The starting design is an antibody Fv modelled against a pyridoxamine 5'-phosphate oxidase family protein from Methanosalsum natronophilum. All structures and binding outcomes here are computed predictions, not experimental findings.

Target: MKADLRYLFDTYSLAALATSDHDNRPYINLVTVAVTQDLKHILFSTNMFTQKYNNISNNPKVSLLLDSRKNSITDLYDAIAVTVIGTCTELGSDELPYFLEIYLNKNPELADFVHSKDNVLFKVEVEKYILVKNFKDVFELNMNVS

Starting design: VH: EVQLQQSGPELVQPGASVKISCKTSGYTFTSKFMHWVKQSHGKSLEWIGGIYPGSDDISYKQSFKDKATLTVDKSSSTAYMELNSLTSEDSAVYYCATSGRDYWGQGTLVTVSA VL: DILLTQSPAILSVSPGERVSFSCRASQSVYSILHWFQQRINGSPRLLIEYASRLQSGIPSRFSGSGSGTDFTLTINSVESEDIADYYCQQGLEYPLTFGSGTKLEIK

The predicted pose of the binder on its target:
């Protein structure tokens, strides 16, 4: 399972992020992601003046979907997908050099975006991964540490 | 609420070592970076290094690489800094601080005197 | 290492006055500059994050501005509880570095 997660996060950088507004209405958008080596955190950057930022500020519970779709007939058999369940927080000022390095090593073209005044880096503390492969095989990995 | 409680003052002789503890509560210890900061008498703040308990990754300021050793005990949610080969230049207040918005320990005074 | 230069070393003002603290970085830190307050015998306290973001629980008389290399912390009407040392800190790269501080005194 961990090998498939590393393959997905190493190969693909776009994930669908699900947030909810004050009325519990779901909102879905794309974000560019990186994962920490221990799989405990997923990083993405966004502008402060977006719906997703407002949603996270009100409700930090989020989900992410990352998959290997090629938009081809073979996706039914070959595609693998992971759902991530977690809690999203904005990075603190003192931890930024550590996590920013991870994010930019994966996504070096986003350096100007991440450094822009109104853009922020979030970390998702991962609670659970749900991996689907071979059309119907489901695997779960719980990351909760108390 | 988040709390960082440091060990008490140390009065030590030159050449000795000291190990300062920083016990944490109120948050997930492995989810936040832990930093150590030196404040010499008269007000300078100097970053010593930081440790990420989740991955055990450590970063040191070059000048402290041979002076300080950062460790954690995840089972007790406690961070440690050991200072070796103490001289009078090491006399200072030492703070632990977690990542995020403003959580600092109360400081640990280390006095090195002959 | 990114050097932060704070000026002046001491600011002495009357209550109600507007005061500004300067911090200059040796290279661009974009907006990744933070301001701390430290009262006598206290631990540092985060006031402003990312140059201009006021922290929760900090009075609105505090504000921050600047980007690149030149940054300013402002108290628009100084109060007696603002007697403290003020430090800037860059968070762009390790080692994290602090300015030498500016002491605020009330006449």
């Amino acid at each position: 399972m961990k090998a498939d997660l590393r393959y997905l996060f190493d190969t693909y950088s776009l994930a669908a992020l699900a947030t909810s507004d004050h009325d519990n209405r779901p909102y879905i958008n794309l974000v560019t992601v990186a994962v920490t080596q221990d799989l405990k955190h997923i990083l993405f950057s966004t502008n402060m003046f977006t719906q997703k930022y407002n949603n996270i500020s009100n409700n930090p519970k989020v989900s992410l979907l990352l998959d290997s779709r090629k938009n081809s007939i073979t996706d039914l058999y070959d595609a693998i997908a992971v759902t991530v369940i977690g809690t999203c927080t904005e990075l603190g000022s003192d931890e930024l050099p550590y996590f920013l390095e991870i994010y930019l090593n994966k996504n070096p073209e986003l350096a100007d975006f991440v450094h822009s005044k109104d853009n922020v880096l979030f970390k998702v503390e991962v609670e659970k991964y749900i991996l689907v492969k071979n059309f119907k095989d489901v695997f779960e990995l719980n990351m909760n540490v108390s | 609420e988040v709390q960082l409680q440091q060990s008490g003052p140390e009065l030590v002789q030159p050449g000795a070592s000291v190990k300062i503890s920083c016990k944490t509560s109120g948050y997930t210890f492995t989810s936040k970076f832990m930093h150590w900061v030196k404040q010499s008498h008269g007000k300078s703040l100097e970053w010593i290094g930081g440790i990420y308990p989740g991955s055990d990754d450590i970063s040191y300021k070059q000048s402290f690489k041979d002076k300080a050793t950062l460790t954690v005990d995840k089972s007790s949610s406690t961070a440690y800094m050991e200072l070796n080969s103490l001289t009078s230049e090491d006399s200072a207040v030492y703070y632990c601080a977690t990542s995020g918005r403003d959580y600092w320990g109360q400081g640990t005074l280390v006095t090195v005197s002959a | 290492d990114i050097l932060l230069t704070q000026s002046p070393a001491i600011l002495s003002v009357s209550p109600g006055e507007r005061v500004s603290f300067s911090c200059r970085a040796s290279q661009s830190v974009y907006s990744i500059l933070h301001w701390f307050q430290q009262r006598i015998n206290g631990s540092p306290r985060l006031l402003i994050e990312y140059a201009s973001r006021l922290q929760s629980g900090i009075p609105s008389r505090f504000s921050g501005s600047g980007s690149g290399t030149d940054f300013t912390l402002t108290i628009n009407s100084v109060e007696s509880e603002d007697i403290a040392d003020y430090y800037c800190q860059q968070g762009l790269e390790y080692p994290l570095t602090f300015g030498s501080g500016t002491k605020l005194e009330i006449k």

H: and L: mark the binder's heavy and light chains, each numbered sequentially, and unprefixed residues belong to the target. The binder sits over a target loop and helix spanning S93 to F99. H:F33, H:Y52, H:S55, H:D57 and L:Y94 surround Y98, while H:H35, H:G100 and H:S99 hydrogen-bond to the acidic pair D94 and E95. The light chain covers S93 and reaches E90 through L:R53. Each design is made from the best so far, called the parent.

## Design 1

The binder with H:T30A and H:Y52W is a weaker predicted hit than the parent. H:T30 only grazes K40, whereas H:Y52, in CDR-H2, hydrogen-bonds to H41 and rests against Y98 and F99. The new binder cannot be placed reliably. Tryptophan's bulk and missing hydroxyl are plausible causes, but the two changes are not separated.

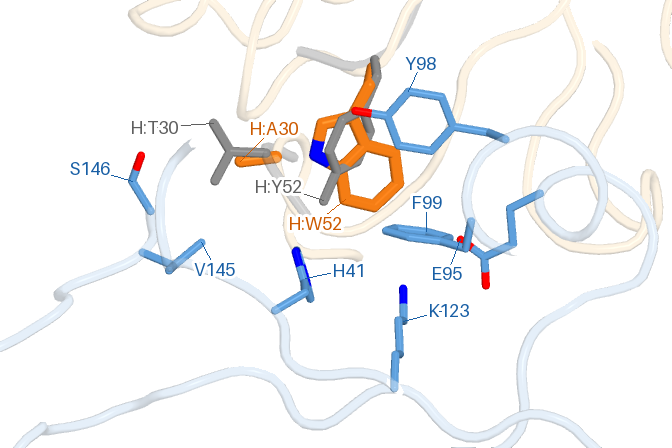
H:Y52W and H:T30A, with old side chains gray, new ones orange, and target residues including H41, Y98 and F99 blue. Only one of the repeated predictions is pictured each time, with dashes for its possible hydrogen bonds; only those that persist from model to model count as bonds in the text.

## Design 2

The sequence containing H:Y52W and L:S31E is predicted to bind more loosely. L:S31, in CDR-L1, brushes K117, so a glutamate might pair with that lysine, but no dependable pose emerges to show it. Suspicion falls on the tryptophan shared with design 1.

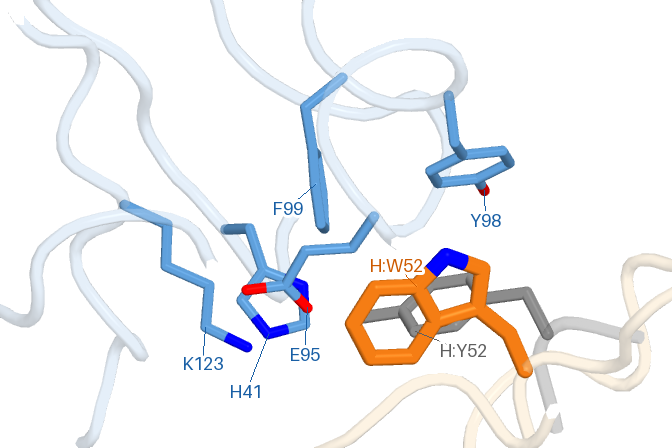
H:Y52W beside H41, Y98, F99 and K123.

## Design 3

Predicted affinity after L:Y94F stands below the parent's. This CDR-L3 tyrosine lies against P97 and Y98. Phenylalanine removes only the hydroxyl, and with the new placement uncertain, the contacts do not explain the loss.

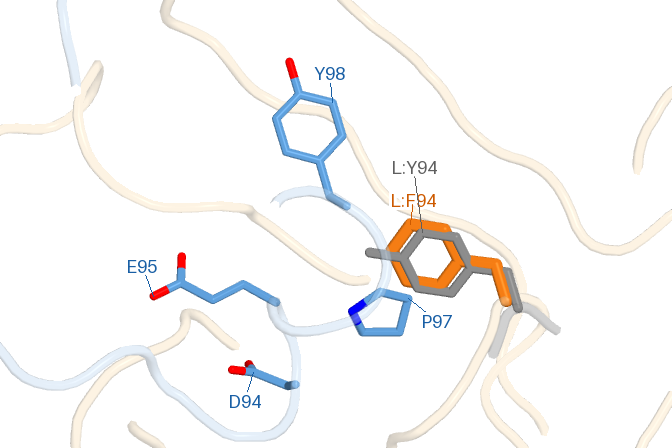
L:Y94F beside P97 and Y98.

## Design 4

With H:R101P, the binder is predicted to be comparable to the parent. Neither side chain at this CDR-H3 position keeps contact with the target, which may be why so drastic a swap is tolerated. The starting design remains the parent.

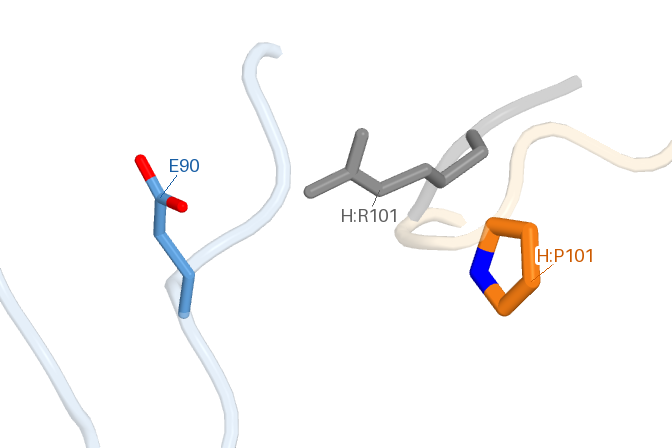
H:R101P, shown with E90.

## Design 5

The sequence containing H:S55N and L:H34L binds more tightly in the model and becomes the parent. Asparagine in CDR-H2 keeps serine's hydrogen bond to Y98, while leucine in CDR-L1 touches S93 less than histidine does. Nearby, L:I32 settles against S93 and L:E49 against G92, although H:H35 loses some contact with D94. A better light-chain fit on the loop is possible, but neither change can take sole credit.

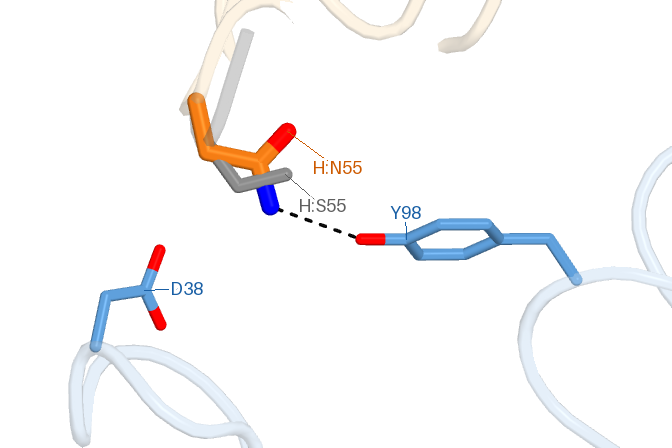
H:S55N with D38 and Y98.

## Design 6

Computed affinity after H:G54D and L:L92V stands above the parent's, and both changes are carried forward. Glycine in CDR-H2 scarcely reaches D38 and K40. Aspartate forms a salt bridge with K40, despite the nearby negative charges of D38 and E125. In CDR-L3, valine skims P97 and H115 just as leucine does. The salt bridge is the likelier contributor, though packing also changes elsewhere: H:H35 regains D94, L:Y50 meets V120, and design 5's new light-chain contacts disappear.

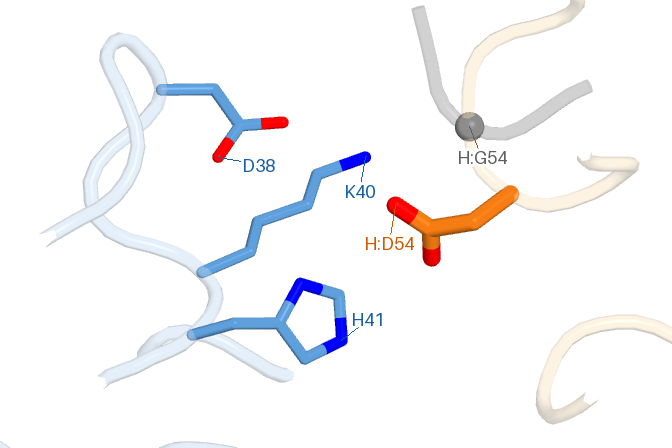
H:G54D with D38, K40 and H41.

## Design 7

The binder with H:Y52W and L:G91I is a far weaker predicted hit. In this parent, H:Y52 fits against H41, Y98 and F99 and hydrogen-bonds to K123, while L:G91, in CDR-L3, lightly touches S93, L96 and P97. Enlarging both may crowd the interface, though there is no trustworthy structure to confirm it.

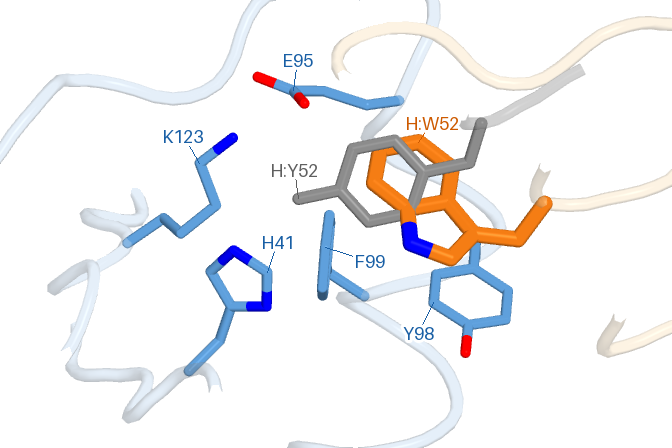
H:Y52W among H41, Y98, F99 and K123.

## Design 8

The sequence containing L:R53W is expected to bind more loosely. The CDR-L2 arginine lies against M48 and forms a salt bridge with E90. Tryptophan keeps M48, adds V120 and hydrogen-bonds to D118, but these apparently cannot replace the charge pair. Packing of H:Y52 on Y98 and L:Y50 on V120 is also lost.

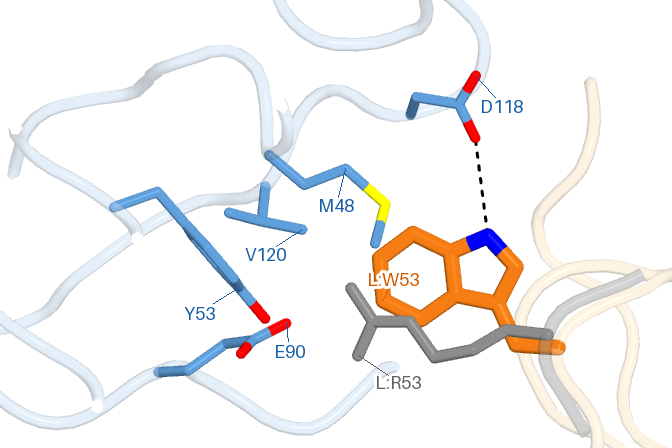
L:R53W with M48, E90, D118 and V120.

## Design 9

Modelled affinity after H:N55I and L:R53I falls far below the parent's, and the binder finds no clear placement. An isoleucine side chain can supply neither H:N55's hydrogen bond to Y98 nor L:R53's salt bridge to E90, so either loss or both could be responsible.

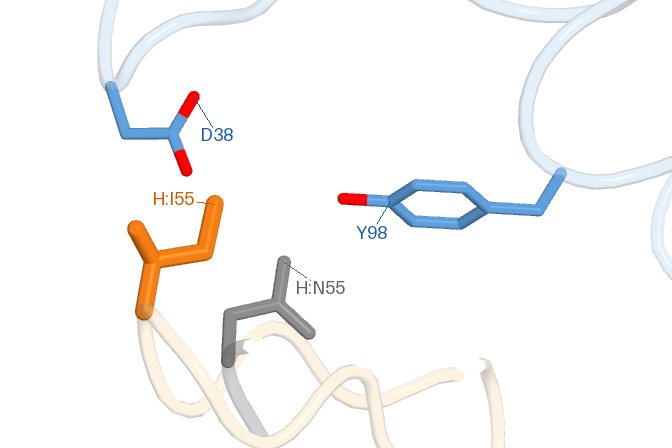
H:N55I with D38 and Y98.

## Design 10

With H:D54Y and L:Y30V, the binder is predicted to be much weaker than the parent. The K40 salt bridge goes, as does the CDR-L1 tyrosine's packing against H115, and neither replacement finds a lasting partner. The binder shifts, losing contact between L:Y50 and V120 and between L:Y94 and Y98. The two original side chains may help hold its orientation.

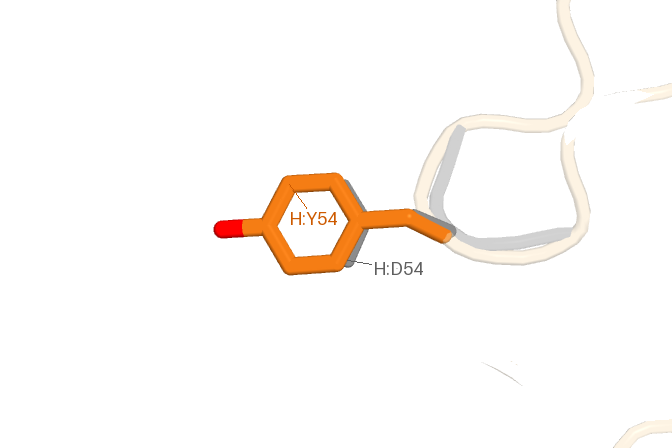
H:D54Y, with the old binder laid onto the new pose and no target residue near enough to draw.

## Design 11

The sequence containing L:Y94F is predicted to bind more tightly and becomes the parent. Phenylalanine keeps the ring against P97 and Y98, while H:F33 gains a backbone hydrogen bond to E95 and loses contact with F99. The same change is unfavorable in design 3, so its effect seems to depend on the changes adopted since. The local contacts do not reveal why.

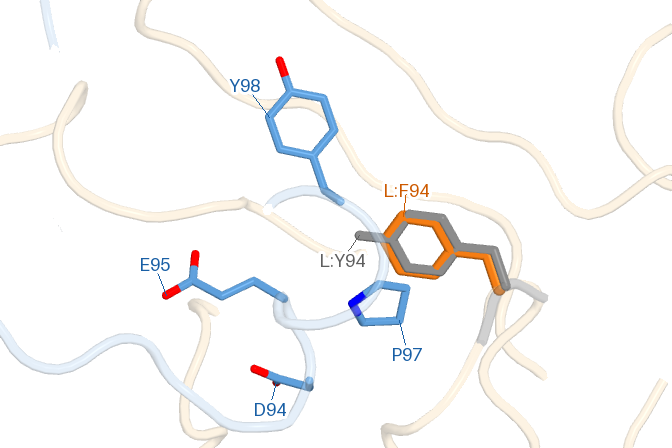
L:Y94F with E95, P97 and Y98.

## Design 12

Predicted affinity after H:F33D and H:S99Y stands far below the parent's. H:F33, in CDR-H1, covers E95 and Y98, and H:S99, in CDR-H3, tucks against E95. The new pose is unresolved, but aspartate plausibly sacrifices ring packing and repels the acidic loop, while tyrosine may overfill the serine's space.

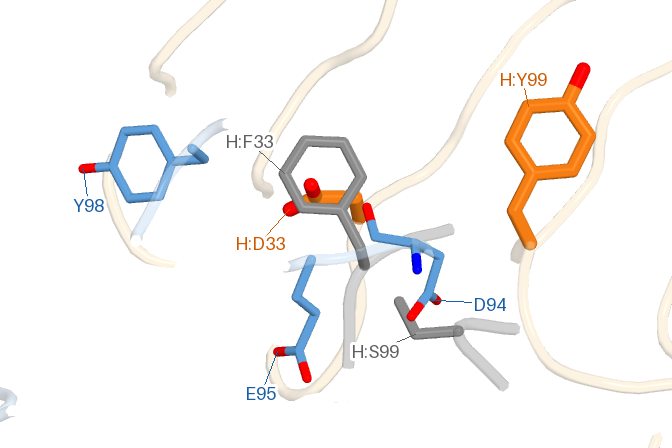
H:F33D and H:S99Y with D94, E95 and Y98.

## Design 13

The binder with L:R53S is a much weaker hit in the model. Serine holds neither M48 nor E90, probably because it is short and uncharged. H:D54 gains a backbone hydrogen bond to K40, but H:F33 loses its bond to E95 and L:Y50 leaves V120.

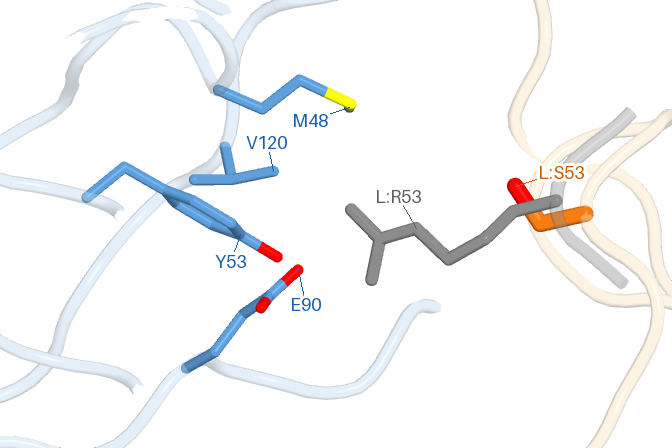
L:R53S with M48, E90 and V120.

## Design 14

The sequence containing L:L96Y is computed to bind far more loosely. The CDR-L3 leucine rests on D94. Tyrosine keeps that contact, reaches P97 and hydrogen-bonds to the backbone of S93 and D94. Further hydrogen bonds appear nearby, yet H:F33's bond to E95 goes, along with packing of H:S99 on E95 and L:Y50 on the target's L96. The larger ring may disturb its neighbours, so added contacts need not mean a better fit.

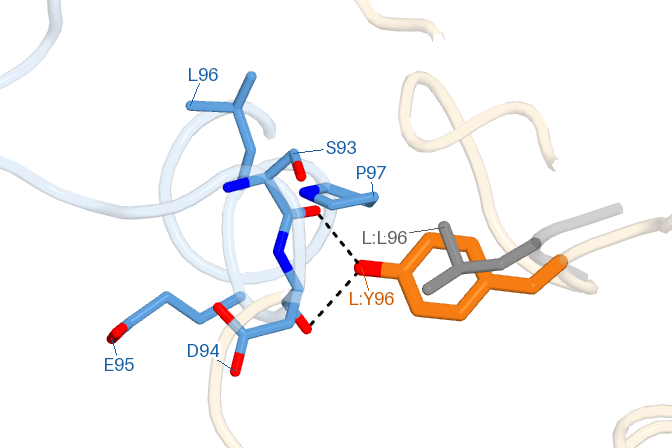
L:L96Y with S93, D94, E95 and P97.

## Design 15

Expected affinity after L:R53Y stands below the parent's. Like tryptophan, tyrosine keeps M48 and hydrogen-bonds to D118 but gives up the E90 salt bridge. Both rings cost less than serine, suggesting that their contacts partly make up for the missing charge.

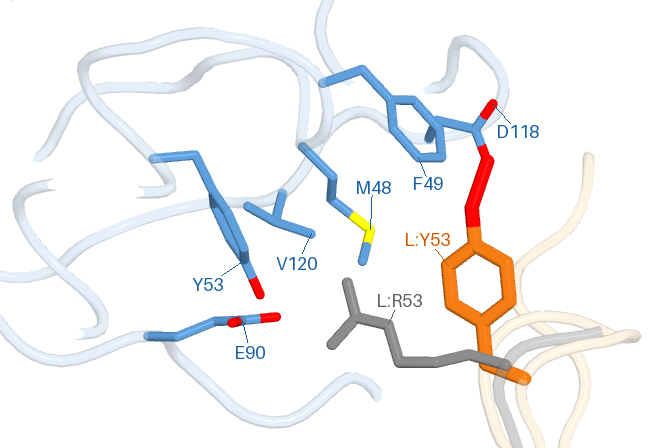
L:R53Y with M48, E90 and D118.

## Design 16

The binder with H:D54A is a weaker predicted hit than the parent. Alanine removes the unfavorable charge beside D38 but also the K40 salt bridge, leaving only glancing contact with K40 and H41. This single change suggests that aspartate's attraction outweighs its repulsion.

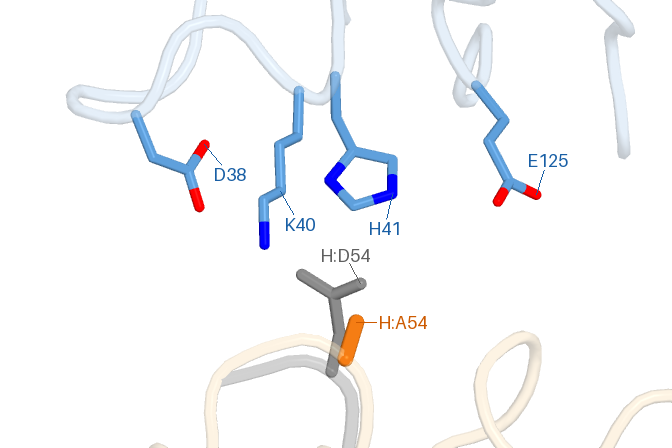
H:D54A with D38, K40 and H41.

## The resulting design

The best overall is design 11, which carries H:G54D, H:S55N, L:H34L, L:L92V and L:Y94F. It is predicted to bind far better than the start, with a confidently modelled interface.

Final design: VH: EVQLQQSGPELVQPGASVKISCKTSGYTFTSKFMHWVKQSHGKSLEWIGGIYPDNDDISYKQSFKDKATLTVDKSSSTAYMELNSLTSEDSAVYYCATSGRDYWGQGTLVTVSA VL: DILLTQSPAILSVSPGERVSFSCRASQSVYSILLWFQQRINGSPRLLIEYASRLQSGIPSRFSGSGSGTDFTLTINSVESEDIADYYCQQGVEFPLTFGSGTKLEIK

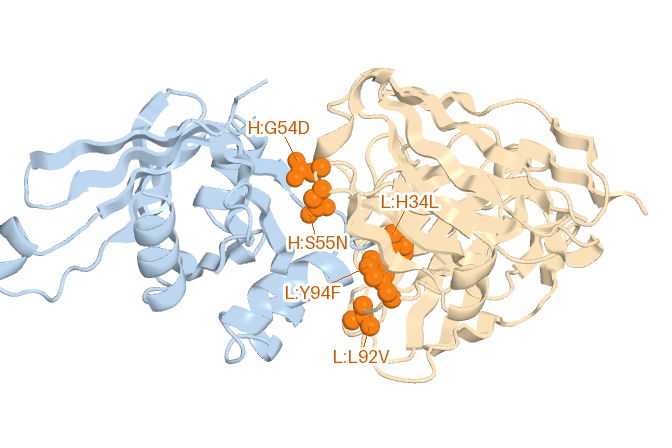
The whole final complex, with the target pale blue, the binder pale orange, and side chains that differ from the start as orange spheres.

The predictions favor complementary charges on either side of the target's loop and helix. Single changes support both a long, positive L:R53, spanning M48 and E90, and an acidic H:D54 facing K40.

Around Y98, the favored design keeps aromatic rings at H:F33, H:Y52 and L:F94, with hydrogen-bonding side chains at H:N55 and H:D57. Phenylalanine is preferred at L:94 only in the later parent. Along S93 to E95, it keeps polar H:H35 and L:E49, small H:S99 and H:G100, and a modestly sized hydrophobic L:L96, although only the last is tested alone.

The predictions argue against neutralizing L:R53 or H:D54 and against tyrosine at L:96. Tryptophan at H:52, aspartate at H:33, extra bulk at H:99 or L:91, isoleucine at H:55 and loss of the L:Y30 ring also look worth avoiding, with less certainty because each appears only alongside another change.